# Fitting an antibody to a helix and loops of a DUF433 protein

How does an antibody grip a surface where charged and oily groups sit side by side? This site on a bacterial DUF433 domain-containing protein has an aspartate and a lysine on a helix, next to loops bearing methionine, arginine, proline and tyrosines. A binder has to cover the nonpolar parts without stranding a charge away from water or a partner.

The target sequence: MQNLTRITRNPEVMGGKPCIRGMRVTVGTIVGLMASGHSANDILKAYPYLEEADIYEALAYAAWRAEEIEVLLIRA

The starting antibody Fv: VH: QVQLVQSGAEVKKPGASVKVSCKASGYTDSVMAMHWVRQAPGQGLEWMGYIAAGDDHIKYNEKFRGKATMTSDTSASTAYMELSSLRSDDTAVYYCARPSNHKFALAYWGQGTTVTVSS VL: DIVMTQSPSTLSASVGDRVTITCKASQDISSDVAWYQQKPGKAPKLLISDANNLVSGVPSRFSGSGSGTEFTLTISSLQPDDFATYFCQQDRTSSLTFGQGTKLEIK

Structure prediction before any mutation:
């Protein structure tokens, strides 16, 4: 399993939402743009201080979180 | 709907400085880059740099390093560009511009601020 | 920096003409070109992104094409409202550059 070193969670930044490298760009923003059909290259045009690896780590984080929860809810 | 509203025209003497403002209304995403573009009279468009106010990321076109200083006030949704040591060839229209969430080319432009430097 | 070279610098044409403006990049920029229209005293207006993506609300007589190093903007049947200056711009890198512009004049 790859270590997601680019994903940060700081209560002082965006209310503790997962963000990129301590910045205010959230994983949710990146994933939402990808879901709307934008490529990583397109996202870098709007957020030119990001790197391509940031985009793919945001996606990896979201994929990991999407698989997390069902065991406890199903056990009821 | 984003609107970019810039400060009014300025007339300055050589050696002075000027600070142009660009206020975003209906826009709250301070981490998206805001670009500055100049256009000298009768000339084309020239990219000056960008600022991403929420994360203090700034990139200058090397031609304008030392001439231009970009800052922002995130609480006021306003970007600023200061030009120092003005010369007559700094006379131009200065635009702020940014991408939209749907088109990542420069979809939104301010109305432009005319800066005139005359002796 | 990536240099964008437009041709022609000035183009005279009549209403109804098909007009083509060319932009050449100094290196491969894939499809990372935008086209803008500017009328006197006005801010530029985005027409096309990513070489060929027409912006919503822009008339369908405008089209873009190209990839790599050579790009074109085409107006299929020129209208009076189309007399303006046109700029290409690369956004392959975060250091944006514009072509020098093409002034489209009525003949």
């Amino acid at each position: 399993m790859q270590n997601l070193t680019r994903i940060t969670r700081n209560p002082e930044v965006m209310g503790g939402k997962p963000c990129i490298r301590g910045m205010r760009v959230t994983v949710g923003t990146i994933v939402g743009l990808m879901a709307s059909g934008h490529s990583a290259n397109d996202i870098l045009k709007a957020y030119p201080y990001l790197e391509e690896a940031d985009i793919y780590e945001a996606l990896a984080y979201a994929a990991w979180r999407a698989e997390e929860i069902e065991v406890l809810l199903i056990r009821a | 709907q984003v609107q970019l509203v810039q400060s009014g025209a300025e007339v300055k003497k050589p050696g002075a400085s000027v600070k142009v403002s660009c206020k975003a209304s209906g826009y709250t995403d301070s981490v998206m880059a805001m670009h500055w573009v100049r256009q000298a009279p009768g000339q084309g468009l020239e990219w000056m740099g960008y600022i991403a106010a929420g994360d203090d990321h700034i990139k200058y076109n090397e031609k304008f390093r030392g001439k231009a200083t970009m800052t922002s006030d995130t609480s006021a949704s306003t970007a600023y560009m200061e030009l120092s040591s003005l010369r007559s060839d700094d006379t131009a229209v200065y635009y702020c511009a940014r991408p939209s969430n749907h088109k990542f080319a420069l979809a939104y432009w301010g109305q432009g601020t005319t800066v005139t430097v005359s002796s | 920096d990536i240099v964008m070279t437009q041709s022609p610098s000035t183009l005279s044409a009549s209403v109804g003409d098909r007009v083509t403006i060319t932009c050449k990049a100094s290196q491969d920029i894939s499809s990372d070109v935008a086209w803008y229209q500017q009328k006197p005293g006005k801010a530029p207006k985005l027409l096309i992104s990513d070489a060929n993506n027409l912006v919503s609300g822009v008339p369908s007589r405008f089209s873009g094409s190209g990839s790599g190093t050579e790009f074109t903007l085409t107006i299929s049947s020129l209208q009076p409202d189309d007399f303006a200056t046109y700029f290409c711009q690369q956004d392959r890198t975060s250091s944006l550059t514009f072509g020098q512009g093409t002034k489209l004049e009525i003949k």

Binder residues are marked HC (heavy chain) or LC (light chain), and unmarked residues belong to the target. Numbering is sequential along each chain and follows no antibody scheme. Every structure and outcome here comes from computational prediction, with nothing measured in the lab.

At the start, CDR-H1 lies against Ala46, Tyr47 and their neighbours, and CDR-H2 meets Met23, Arg24, Pro48 and Tyr49. CDR-H3 covers His38 and the helix, where LC Asp32, LC Asp50 and LC Asp91 pair with Lys45. Each step mutates the best design so far and is judged against it.

## Around His38 and Tyr47

Step 1 is HC N101L, at a CDR-H3 asparagine whose backbone hydrogen-bonds to His38. The mutation is predicted to stabilize the complex and is carried forward. Leucine keeps that bond and adds no steady contact, so the contacts leave the gain unexplained.

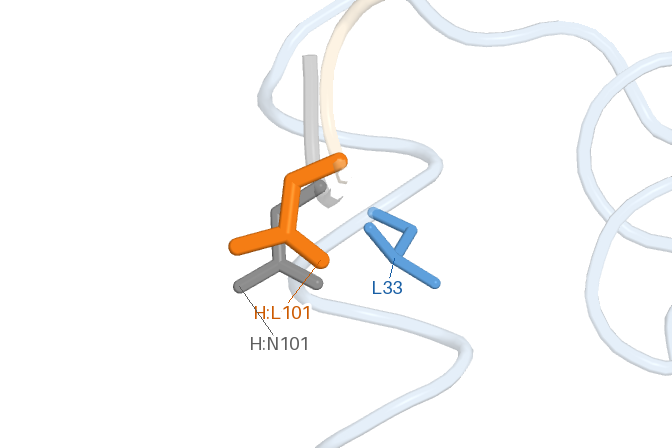
HC N101L is shown near Leu33, with the old side chain gray, the new one orange and the target blue. Only one of the repeated predictions is pictured each time, with dashes for its possible hydrogen bonds; only those that persist from model to model count as bonds in the text.

Step 2, HC D29W, replaces a CDR-H1 aspartate that rests against Tyr47 and hydrogen-bonds to it. Predicted binding is weaker, so the aspartate stays. Tryptophan finds no lasting hold on the target, and HC Phe104 loses touch with Lys45. The missing bond to Tyr47 is a likely cause.

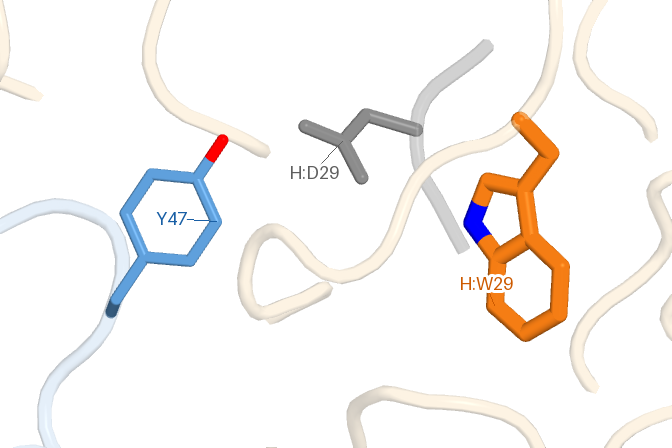
HC D29W is shown with the target's Tyr47.

In step 3, HC F104S removes a CDR-H3 ring that lies across His38, Asp42, Lys45 and Ala46. Predicted binding is about the same, and the mutation is not kept. Serine only grazes Asp42 and Lys45, while HC Leu101 gains contact with Ala46. Perhaps the leucine compensates, or the ring contributes less than its footprint suggests.

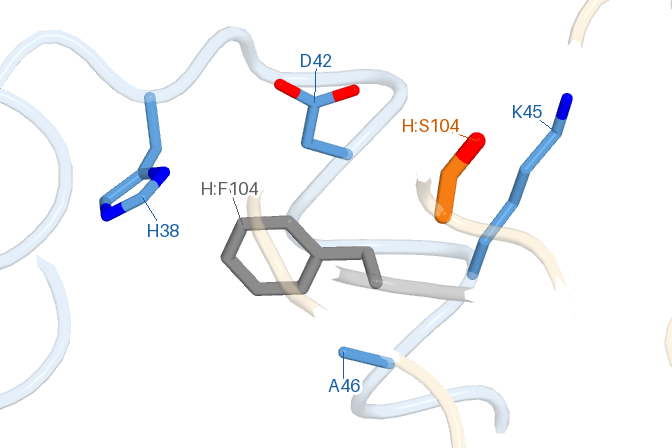
HC F104S is shown with His38, Asp42, Lys45 and Ala46.

Step 4 is HC V31N in CDR-H1. The valine touches Arg24, Val25 and Tyr47, and its backbone hydrogen-bonds to Tyr49. This variant is predicted to bind better and becomes the best design so far. Asparagine retains all of these contacts except Arg24. No new contact accounts for the gain, though a polar side chain may suit this spot.

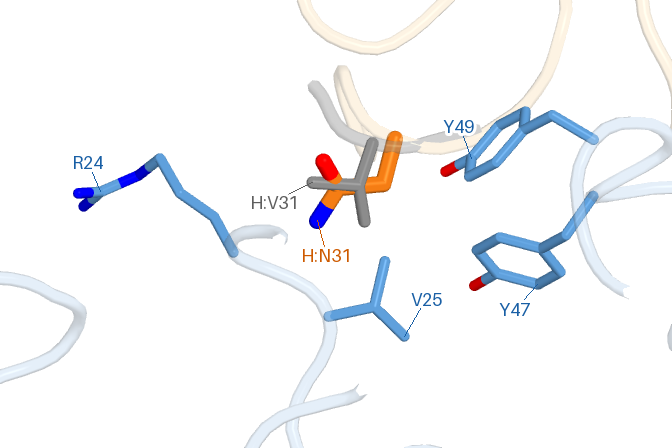
HC V31N is shown among Arg24, Val25, Tyr47 and Tyr49.

Step 5, HC F104P, again replaces the ring covering His38, Asp42, Lys45 and Ala46. The complex's predicted stability hardly moves, and phenylalanine remains. Proline just brushes Asp42, while HC Leu101 settles against His38. As with serine, the ring seems dispensable, possibly because the leucine takes over some of its surface.

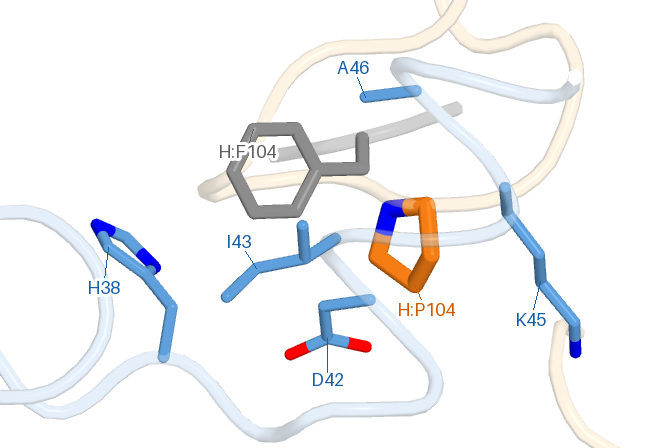
HC F104P is shown with His38, Asp42, Ile43, Lys45 and Ala46.

Step 6 combines HC L101S and HC F104Y. Beforehand, the leucine's backbone bonds to His38, and the phenylalanine spans His38 and the helix. The pair is predicted to destabilize the complex and is dropped. Serine preserves the backbone bond, and tyrosine keeps the ring's contacts while adding a hydrogen bond to His38. Losing leucine's nonpolar bulk may outweigh that extra bond, but the two effects cannot be separated.

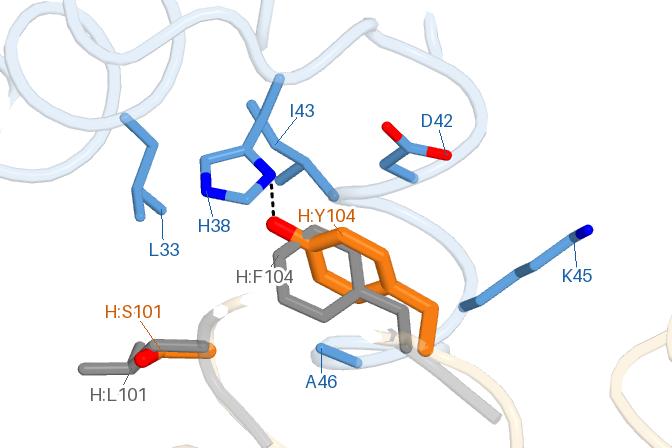
HC L101S and HC F104Y are shown with Leu33, His38, Asp42, Lys45 and Ala46.

## The loops bearing Met23, Tyr47 and Tyr49

Step 7 makes HC H57I in CDR-H2, where histidine sits against Met23 and Tyr49. Predicted binding is stronger, and isoleucine is adopted. It touches the same partners, and its hydrocarbon side chain plausibly suits a methionine and an aromatic ring better than polar histidine does. Nearby, HC Asp55 gains contact with Met23, while HC Asn31 trades Tyr47 for Arg24 and adds a hydrogen bond to Tyr49.

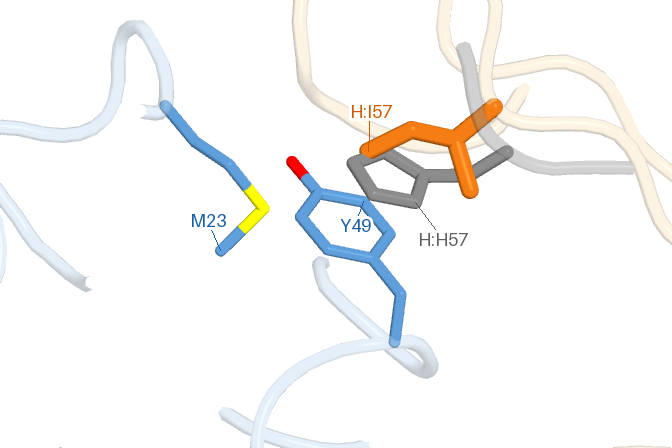
HC H57I is shown beside Met23 and Tyr49.

Step 8, HC D29M, exchanges the aspartate bonded to Tyr47 for a flexible, nonpolar side chain. The variant is predicted to bind far worse and is set aside. It cannot be placed reliably on the target, so its contacts are unknown. Like tryptophan, methionine lacks the carboxylate that Tyr47 appears to favor.

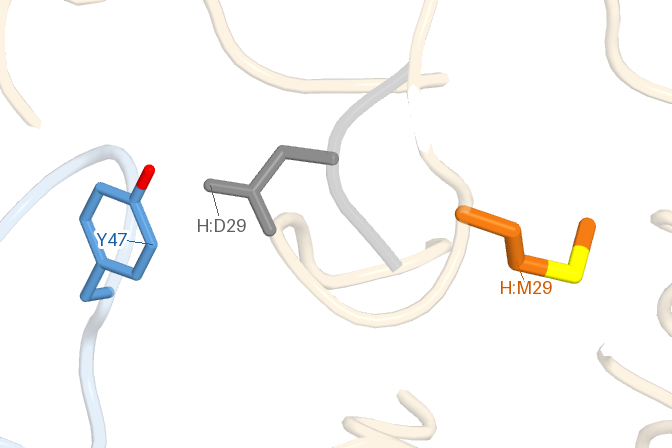
HC D29M is shown near Tyr47, with the variant laid onto the earlier design's pose.

Step 9 is HC N31S. The asparagine now touches Arg24 and Val25 and bonds to Tyr49 through both backbone and side chain. Predicted binding is essentially unchanged, so asparagine stays. Serine leans on Tyr47 and keeps only the backbone bond to Tyr49, suggesting that the side-chain bond is optional and either small polar residue will serve.

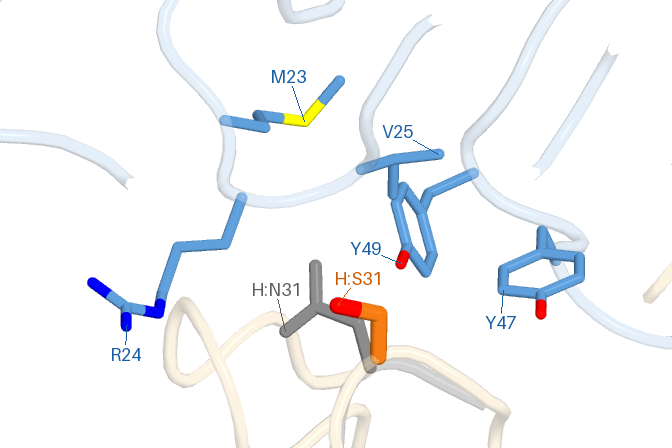
HC N31S is shown with Met23, Arg24, Val25, Tyr47 and Tyr49.

Step 10 pairs HC D29T with HC F104I, changing both the aspartate on Tyr47 and the ring over His38 and the helix. Together they are predicted to destabilize the complex, and neither is kept. Threonine scarcely reaches Tyr47, isoleucine holds His38, Asp42 and Lys45 but not Ala46, and HC Asn31 loses Val25. The earlier single mutations make the lost aspartate the likelier cause, although this step does not isolate it.

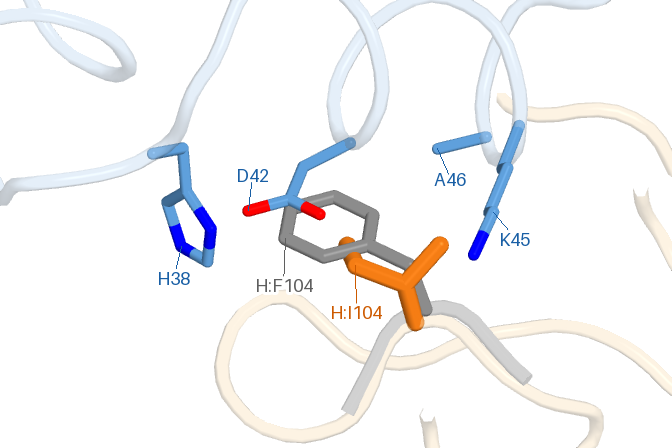
HC F104I is shown with His38, Asp42, Lys45 and Ala46.

## CDR-H2 at Pro48 and Arg24

In step 11, HC Y50D replaces a tyrosine that lies against Pro48. Predicted binding is much weaker, and the tyrosine is retained. No trustworthy bound arrangement emerges for this variant. Aromatic rings often stack well on proline, and a short, charged aspartate probably cannot supply that surface.

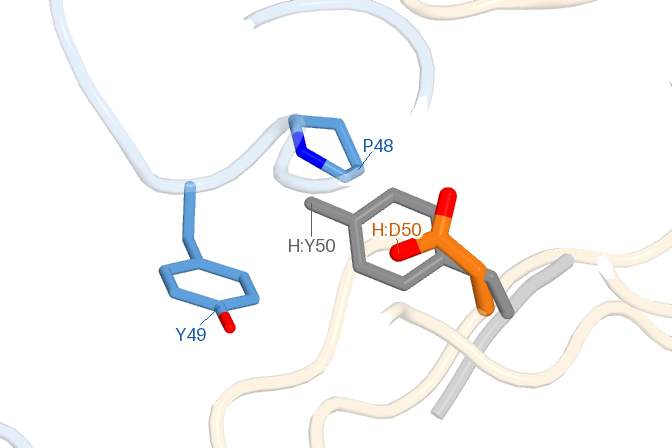
HC Y50D is shown with Pro48 and Tyr49.

Step 12, HC D55E, lengthens an aspartate that touches Met23 and Arg24 and hydrogen-bonds to the Arg24 backbone. The design is predicted to bind worse and is discarded. Glutamate keeps the bond and the Met23 contact but no longer nestles against Arg24. HC Asn31 also shifts from Arg24 to Tyr47 and gives up its side-chain bond to Tyr49. Since the charge is the same, the extra length is the likely problem.

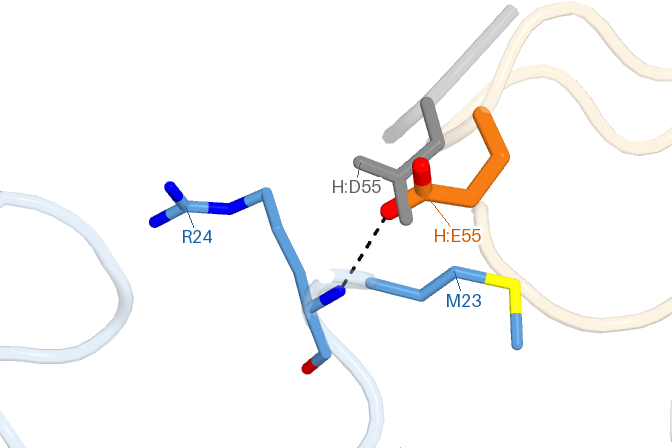
HC D55E is shown beside Met23 and Arg24.

Step 13, HC Y50R, puts arginine in place of the tyrosine on Pro48. This is predicted to destabilize the complex severely, so tyrosine stays. The modelled placement is too uncertain to reveal contacts. With both charges faring badly, the position probably needs an uncharged ring.

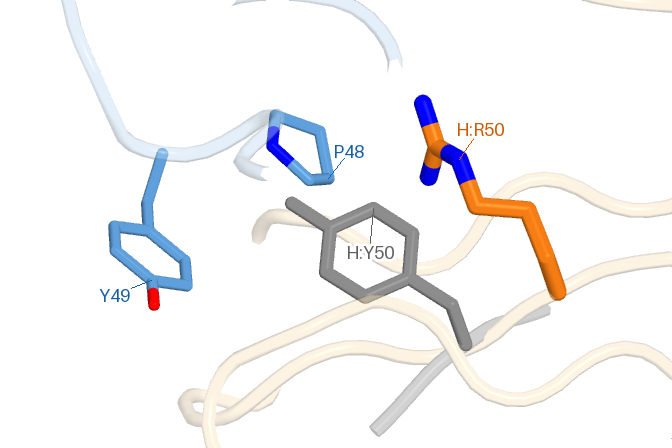
HC Y50R is shown with Pro48 and Tyr49.

## CDR-H3 along the helix

Step 14 introduces HC P99Y and HC F104R. The proline touches only Ala46, while the phenylalanine covers His38, Asp42, Lys45 and Ala46. The double mutant is predicted to bind better, and both mutations are carried forward. Tyrosine lies along Asp42, Lys45 and Ala46 and hydrogen-bonds to Asp42, with which arginine forms a salt bridge. Giving that carboxylate partners may explain the gain, though neither mutation can be credited alone.

Other residues adjust too. HC Leu101 loses its backbone bond to His38 but now presses against His38 and Leu33. HC Asn31 moves from Arg24 to Tyr47 and loses its side-chain bond to Tyr49.

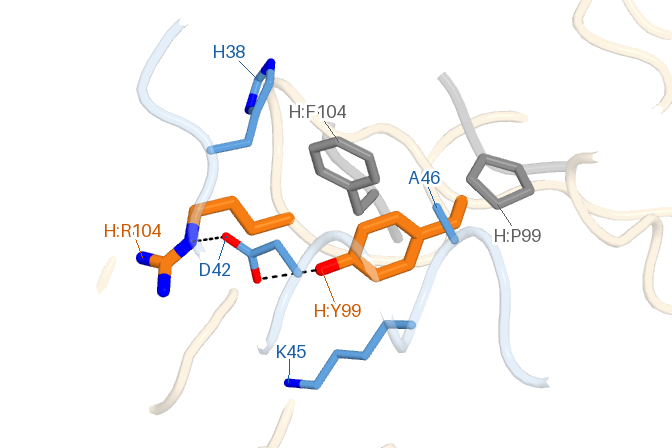
HC P99Y and HC F104R are shown with His38, Asp42, Lys45 and Ala46.

Step 15 is HC L101Q, at a leucine now in contact with Leu33, His38, Asp42 and Ala46. Predicted binding weakens, and leucine is kept. Glutamine holds only Ala46, and a regained salt bridge between LC Asp50 and Lys45 does not make up the difference. As steps 1 and 6 also suggest, this position seems to prefer a nonpolar side chain.

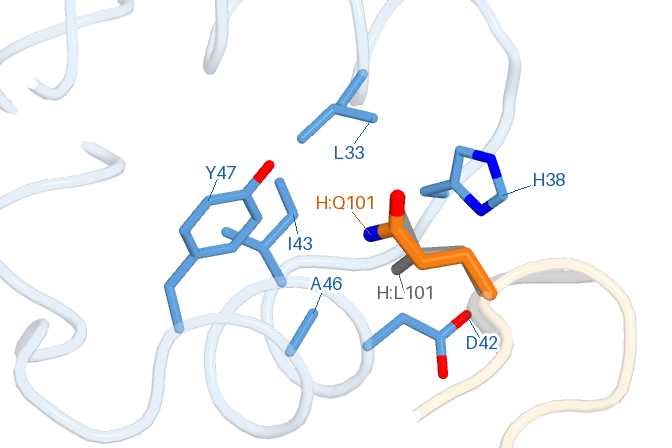
HC L101Q is shown with Leu33, His38, Asp42, Ile43, Ala46 and Tyr47.

## The whole interface

The best design overall comes from step 14. It carries HC V31N, H57I, P99Y, N101L and F104R, and is predicted to bind far better than the start, with a confidently modelled interface.

Its sequence: VH: QVQLVQSGAEVKKPGASVKVSCKASGYTDSNMAMHWVRQAPGQGLEWMGYIAAGDDIIKYNEKFRGKATMTSDTSASTAYMELSSLRSDDTAVYYCARYSLHKRALAYWGQGTTVTVSS VL: DIVMTQSPSTLSASVGDRVTITCKASQDISSDVAWYQQKPGKAPKLLISDANNLVSGVPSRFSGSGSGTEFTLTISSLQPDDFATYFCQQDRTSSLTFGQGTKLEIK

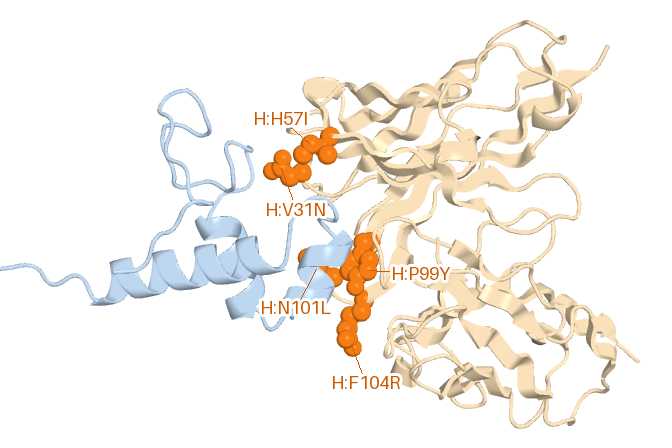
The final complex is shown with the target pale blue, the binder pale orange and side chains that differ from the start as orange spheres.

On the target's loops, the predictions favor an aromatic ring on Pro48 from HC Tyr50, a carboxylate for Tyr47 from HC Asp29, and a short acid at the Arg24 backbone from HC Asp55. They also favor nonpolar HC Ile57 against Met23 and Tyr49, and a small polar residue at HC position 31.

Along the helix, they favor nonpolar HC Leu101 reaching toward Leu33, with HC Tyr99 and HC Arg104 together engaging Asp42. LC Asp32 and LC Asp91 pair with Lys45, and HC Ala33 bonds backbone to backbone with Ala46, though no step tests these.

The changes to avoid, by these predictions, are a charge at HC position 50, loss of HC Asp29, a longer acid at HC position 55 and a polar side chain at HC position 101.